Q: A tyrosine stands among the mostly oily side chains of this site, on a water stress and hypersensitive response domain-containing protein from Woeseia.

The target sequence is: MSLLFSACASQGPAIESPVVEISSIELLELNLRRQTFRLHFDVANPNPFPLPVKSVQYTVFLESRQFASGETGSRFTVPARGESTFDISVDLDLMSTAASFASLLRSGTSRPIPYQVNGSVAVGIPFTPPLRFTQDGTILVR

The starting minibinder is: SSLLVAARIAAIAILAFLIVQFFFPGLEIGESVDLEIDGAKVRVTKLSPKRYHLRIDYDDDGEPRTQESEITKHN

Backbone model:
């Protein structure tokens, strides 16, 4: 009777998303030409199997201009039901997004600024496509 | 998704730090700035010339959460 057995259960990734929290931030450079940070993350793997991560990369846009991008420098593995750490180097482009950035900081006259985040996580599990994430919305600073 | 939340919190932390660097250059050691960014309450405290503490109180699908982090400046 159940010819449709679990076809839908196999459609998406079989991997539960890792739980990621930021642990610390390093400002590497902040001047007119370069704005660079390094972000350190703790990651927990809720899966009963190891999660080998080949790379993480992402790009953030403010008002259609690239505001930030980042990627991991090397691969890492999160143990089954375990924890690990990783870091991402983040490059900002404040000069390219100066108008949008200034609008976020204006007191009393701020307007919501549209943003978009695109990213992917490449995993070292056979037959597993990159895990993609996308978010868009608006940011308002007060 | 935990990845999206982590990315949002990281962005808020960086933005709060930039606001403090550009608009509060006279901040004294031990002094704090309170900001609200994207609905999250952020407190930035200067610990030393090169170290700052951030506290971010935010809502995660109806659950209040707190993220604390330290920012270190390198020369």
């Amino acid at each position: 009777m159940s010819l449709l057995f679990s076809a839908c259960a196999s459609q998406g990734p079989a991997i539960e998303s890792p739980v990621v929290e930021i642990s610390s931030i390093e400002l590497l450079e902040l001047n007119l030409r370069r704005q660079t940070f390094r972000l350190h993350f703790d990651v927990a793997n809720p899966n009963p199997f190891p999660l080998p991560v080949k790379s993480v990369q992402y790009t953030v846009f403010l008002e259609s201009r690239q505001f930030a991008s980042g990627e991991t420098g090397s691969r890492f593995t999160v143990p089954a039901r375990g924890e690990s750490t990783f870091d991402i180097s983040v490059d900002l482009d404040l000069m390219s997004t100066a108008a949008s950035f200034a609008s976020l900081l204006r007191s009393g006259t701020s307007r919501p600024i549209p943003y978009q985040v695109n990213g992917s996580v490449a995993v070292g599990i056979p037959f597993t496509p990159p895990l993609r994430f996308t978010q868009d919305g608006t940011i308002l600073v007060r | 998704s935990s990845l999206l939340v982590a990315a949002r919190i990281a962005a808020i932390a960086i933005l709060a730090f930039l606001i403090v660097q550009f608009f509060f250059p006279g901040l004294e050691i031990g002094e704090s700035v309170d900001l609200e960014i994207d609905g999250a309450k952020v407190r930035v405290t200067k610990l030393s010339p090169k170290r700052y503490h951030l506290r971010i109180d935010y809502d995660d699908d109806g659950e209040p959460r707190t993220q604390e982090s330290e920012i270190t400046k390198h020369n």

How do they meet?

A: The binder's helix lies across a hydrophobic surface, while its fourth strand pairs with the backbone of target I25 and L27. All structures and outcomes here are computed estimates, not measurements. Each trial is compared with the template, the best design so far.

Q: What does A10F/E70W do to the binder?

A: It is predicted to bind much more weakly. Helix residue A10 only grazes the target, whereas F10 presses against target I22, L39, F41 and Y58. W70 keeps the strand's backbone hydrogen bond. Binder L18 and Q67 lose contacts, so the added bulk may disturb the fit.

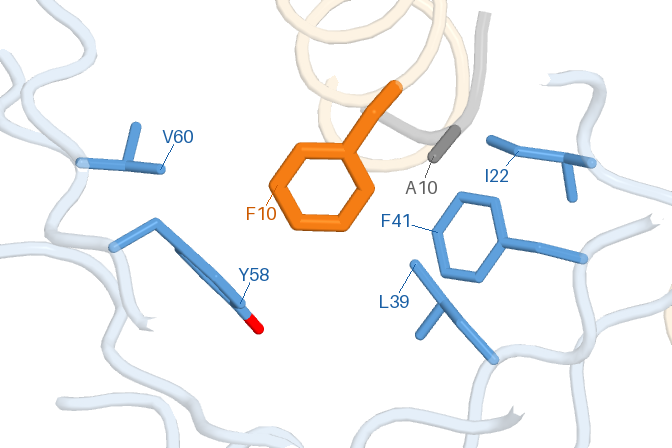
A10F near target I22, L39, F41 and Y58, with the old side chain gray, the new one orange and the target blue. These views use one predicted model apiece and draw its polar contacts as dashes; the text goes by what most predictions agree on, which may be fewer bonds.

Q: And A13R/E70D?

A: Predicted binding is far worse. In the helix, R13 reaches target I22 and I25, and D70 retains the backbone pairing, but binder Q67 lets go of target I22. Arginine's charge may suit these oily neighbors poorly.

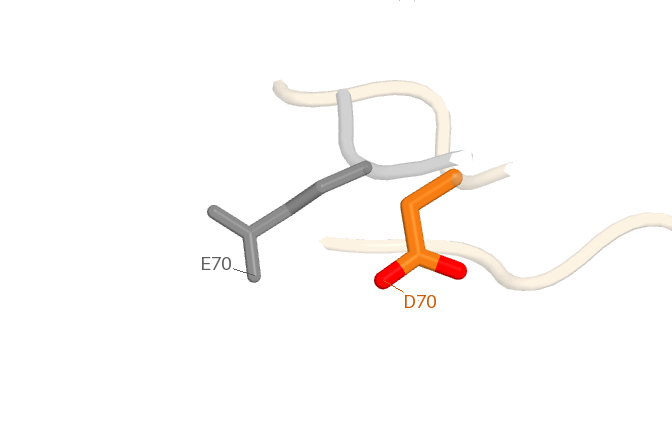
E70D, with no target residue close enough to draw.

Q: What about L3F, near the start of the helix?

A: This mutation is predicted to bind more tightly and becomes the template. Leucine only brushes target V20, V121 and F133. Phenylalanine settles against them and reaches P18 and V56, probably filling the hydrophobic patch more fully.

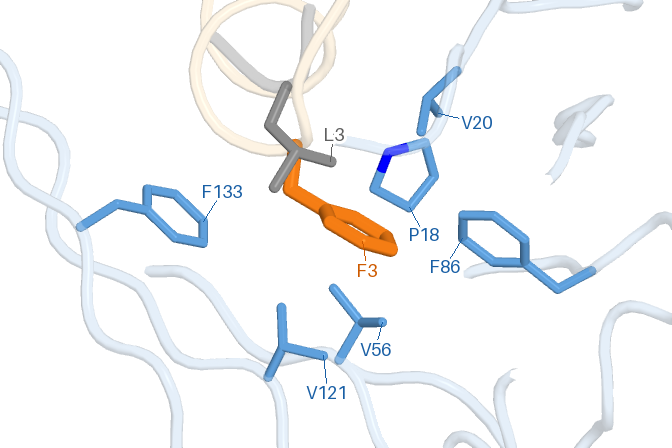
L3F among target P18, V20, V56, V121 and F133.

Q: How does F3N/A13L/F17M fare?

A: The variant is predicted to bind much worse. No reliable placement emerges, so its contacts are unknown. It removes the helix rings that meet target V20 and F133 at position 3 and target L27 and F37 at position 17, a plausible cause.

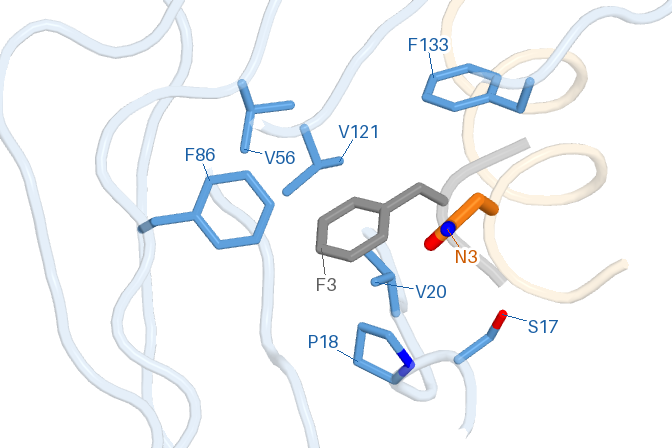
F3N near target P18, V20, V121 and F133.

Q: And F3Y/L35F?

A: Much weaker binding is predicted. Y3 touches target S17 and F133 but gives up the valines that F3 covers, perhaps because its hydroxyl resists burial. Position 35, in the first strand, stays at the fringe near target V141.

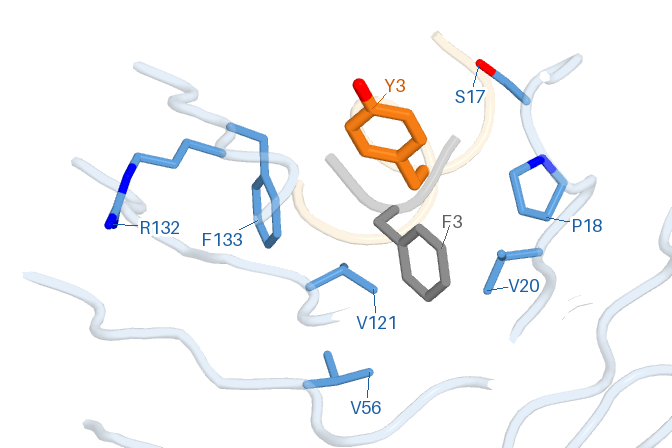
F3Y near target S17, V20, V121 and F133.

Q: What happens with L4M/L18Y?

A: This helix pair is predicted to bind far worse. M4 loosens leucine's hold on target F133, T134 and Q135. Y18 keeps target F101 but trades F37 and L92 for F67 and L94, while neighboring binder contacts shift. Either mutation could be responsible.

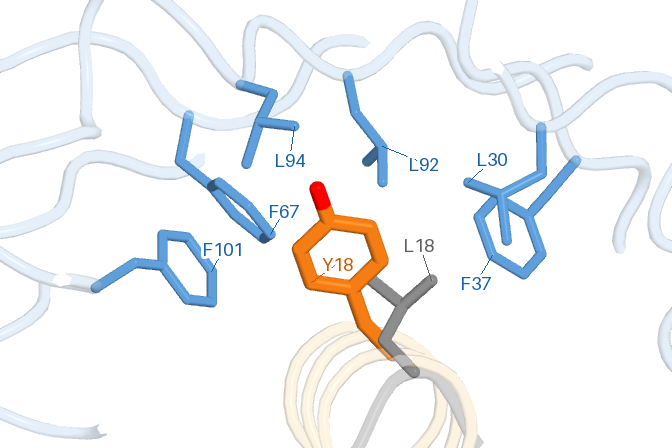
L18Y among target F37, F67, L92, L94 and F101.

Q: And A7T/R8M/A10D, all in the helix?

A: It is predicted to bind far more weakly, and its position on the target is uncertain. In the template, A7 touches target F133, R8 skims Y115 and Q135, and A10 faces I22, L39 and F41. Burying aspartate among those last residues is probably costly.

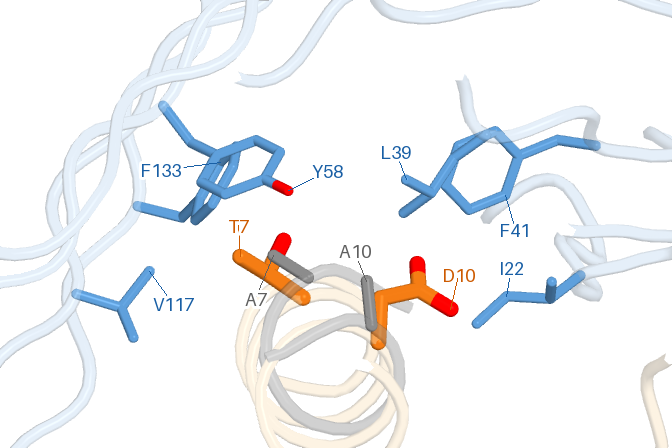
A7T and A10D laid onto the earlier design's pose, near target I22, L39, F41 and F133.

Q: What does F3L/A7L/L15F give?

A: It is predicted to bind better, and all three mutations carry forward. L3 retreats to target V20, but L7 reaches F41 and Y58, with its backbone hydrogen-bonded to Y58. Compared with leucine, F15 leaves target L104 and adds L62, F67 and Y115. Fuller hydrophobic burial along the helix seems to outweigh the lost ring, though neither gain is isolated.

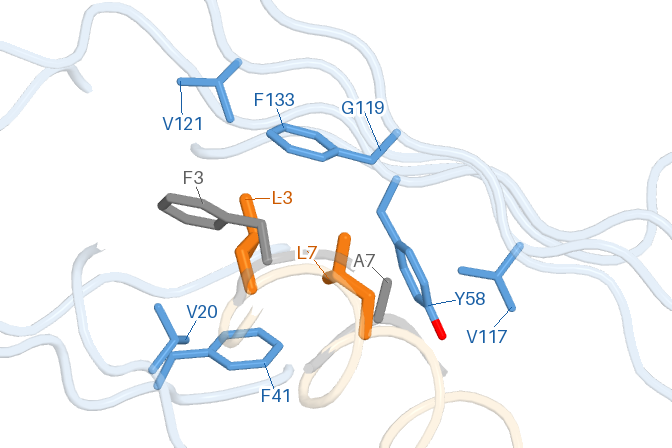
F3L and A7L near target V20, F41, Y58 and F133.

Q: How about S2W/L35F/E70S?

A: Predicted binding is weaker. At the helix tip, W2 meets target S17 and P18 instead of V19. F35 leans on target V141 and S70 keeps its backbone bond, while binder F15 loses target F101. These contacts don't clearly explain the decline.

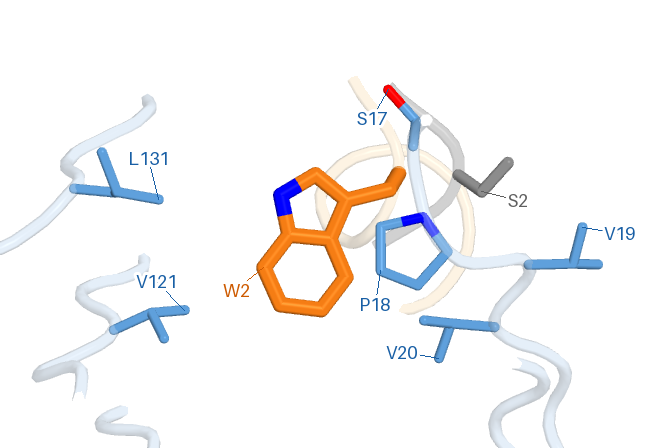
S2W near target S17, P18 and V19.

Q: And I9V/I19P/E70S?

A: This is predicted to bind worse. The shorter V9 withdraws from target I22, P19 gains L105, and S70 stays paired. Binder L7 loses target F41 and its hydrogen bond to Y58. Proline lacks a backbone NH and may distort the helix.

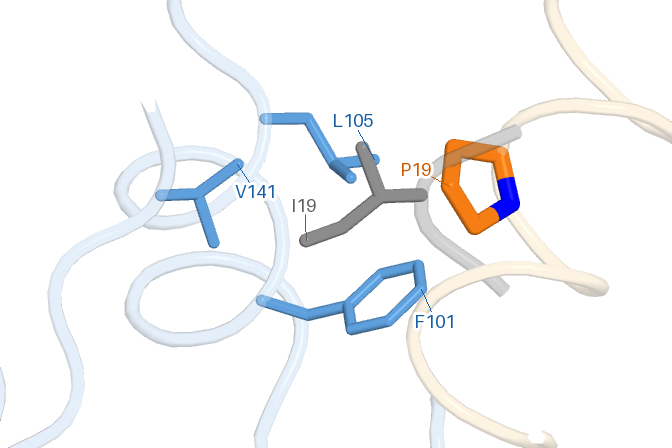
I19P near target F101, L105 and V141.

Q: What comes of I9T/F15A?

A: The pair is predicted to bind more weakly. T9 hardly reaches target I22, and A15 makes no lasting contact where phenylalanine meets L62, F67, F101, Y115 and I139. Emptying that pocket probably contributes.

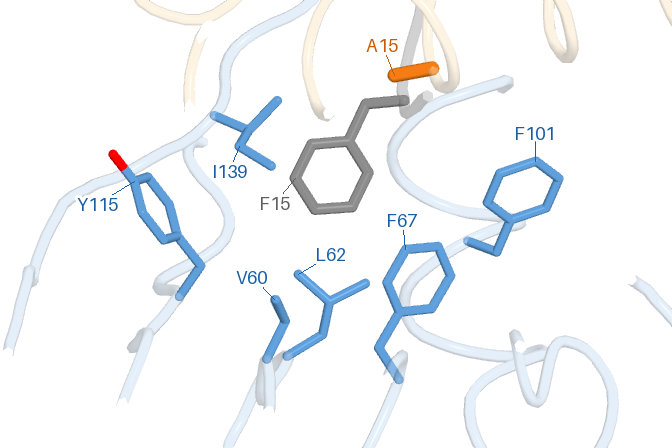
F15A facing target L62, F67, F101, Y115 and I139.

Q: And F15E/L35R/E36R?

A: Binding is predicted to be much worse, with no dependable arrangement of the complex. Strand positions 35 and 36 only skirt target V141 in the template. A likelier culprit is E15, which would bring a charge into the oily pocket.

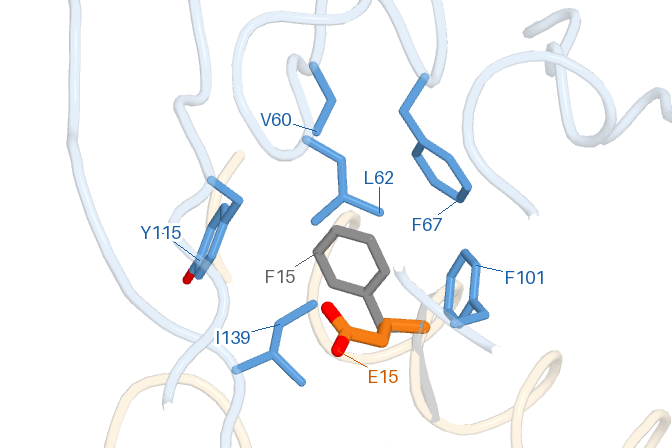
F15E laid onto the earlier design's pose, near target L62, F67, F101 and Y115.

Q: What about F15T/T72I?

A: It is predicted to bind much more weakly. T15 abandons the pocket and only grazes target L104, while I72 preserves the backbone bonds to target I25 and L27. The small, polar threonine is therefore the main suspect.

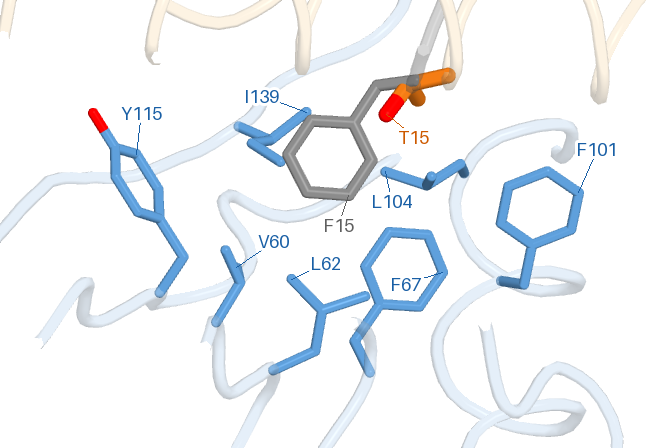
F15T near target L62, F67, F101, L104 and Y115.

Q: And L4A/S69F?

A: Tighter binding is predicted, so this becomes the template. A4 keeps target F133 but releases T134 and Q135. In the fourth strand, F69 covers target I22 and I25, where serine only brushes S23. Binder L7 also gains target F133. The new ring may shield the isoleucines and the smaller residue may help the helix settle, but their effects aren't separated.

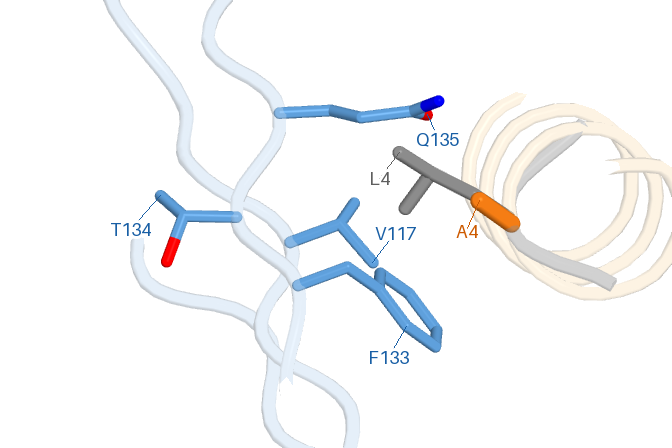
L4A near target F133, T134 and Q135.

Q: What does L7V do?

A: It is predicted to bind worse. Valine still touches target Y58 and F133 and adds V117, but misses F41. The backbone hydrogen bonds from binder positions 7 and 11 to target Y58 vanish. Leucine's longer reach and greater helix preference probably matter here.

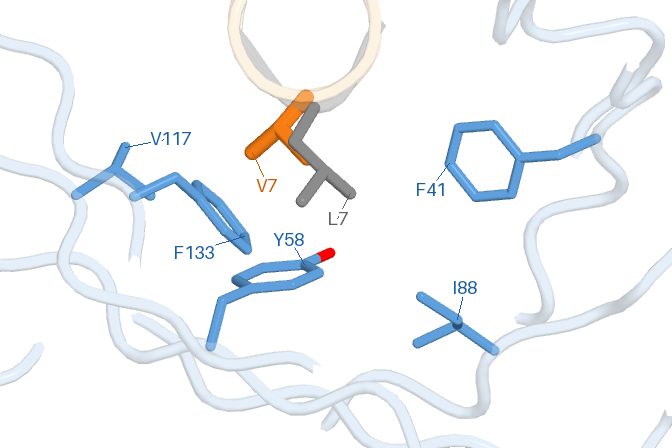
L7V among target F41, Y58, V117 and F133.

Q: And L3M/A11L?

A: Weaker binding is the prediction. M3 keeps target V20 and exchanges F133 for F86. L11 gains target V60 and Y115, but the backbone bonds to Y58 disappear, as does binder L7's contact with F41. The larger residue at 11 may prop the helix away.

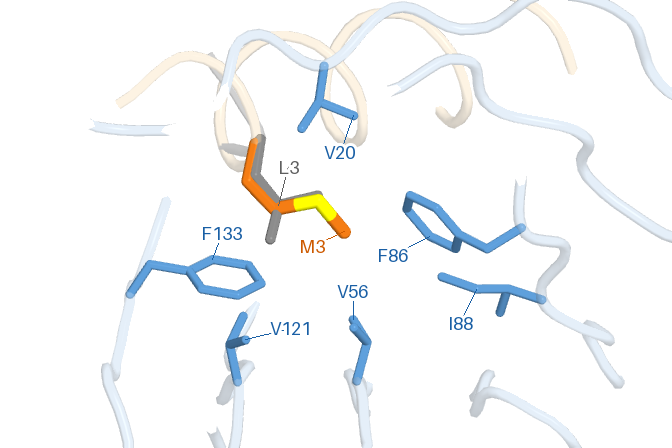
L3M near target V20, F86 and F133.

Q: Which design comes out best overall?

A: The one carrying L4A/A7L/L15F/S69F, which is predicted to bind much more tightly than the start.

Its sequence is: SSLAVALRIAAIAIFAFLIVQFFFPGLEIGESVDLEIDGAKVRVTKLSPKRYHLRIDYDDDGEPRTQEFEITKHN

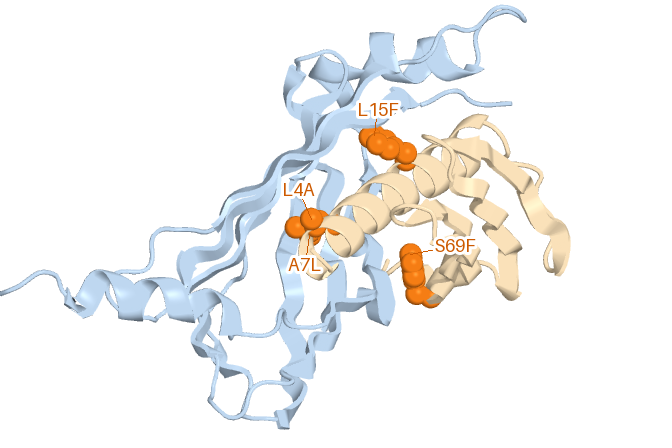
The final complex, with the target pale blue, the binder pale orange and side chains that differ from the start as orange spheres.

Q: What does this target want from a binder?

A: The predictions favor a hydrophobic helix beside a paired strand. On the helix, they favor leucine at 7 against target F41 and Y58, and phenylalanine at 15 among target L62, F67 and Y115. Position 3 suits phenylalanine or leucine near target V20. Binder I14, F17, L18, F22 and F23 extend the oily face, while alanines at 4, 10 and 11 appear to let it sit close.

On the strand, the favored design has F69 over target I22 and I25, and backbone hydrogen bonds from positions 70, 72 and 74 to target I25 and L27.

The predictions disfavor shortening 7 to valine. With less certainty, since these mutations come in combinations, they also disfavor small or charged residues at 15, polar ones at 3, charge at 10, bulk at 10 or 11, and proline within the helix.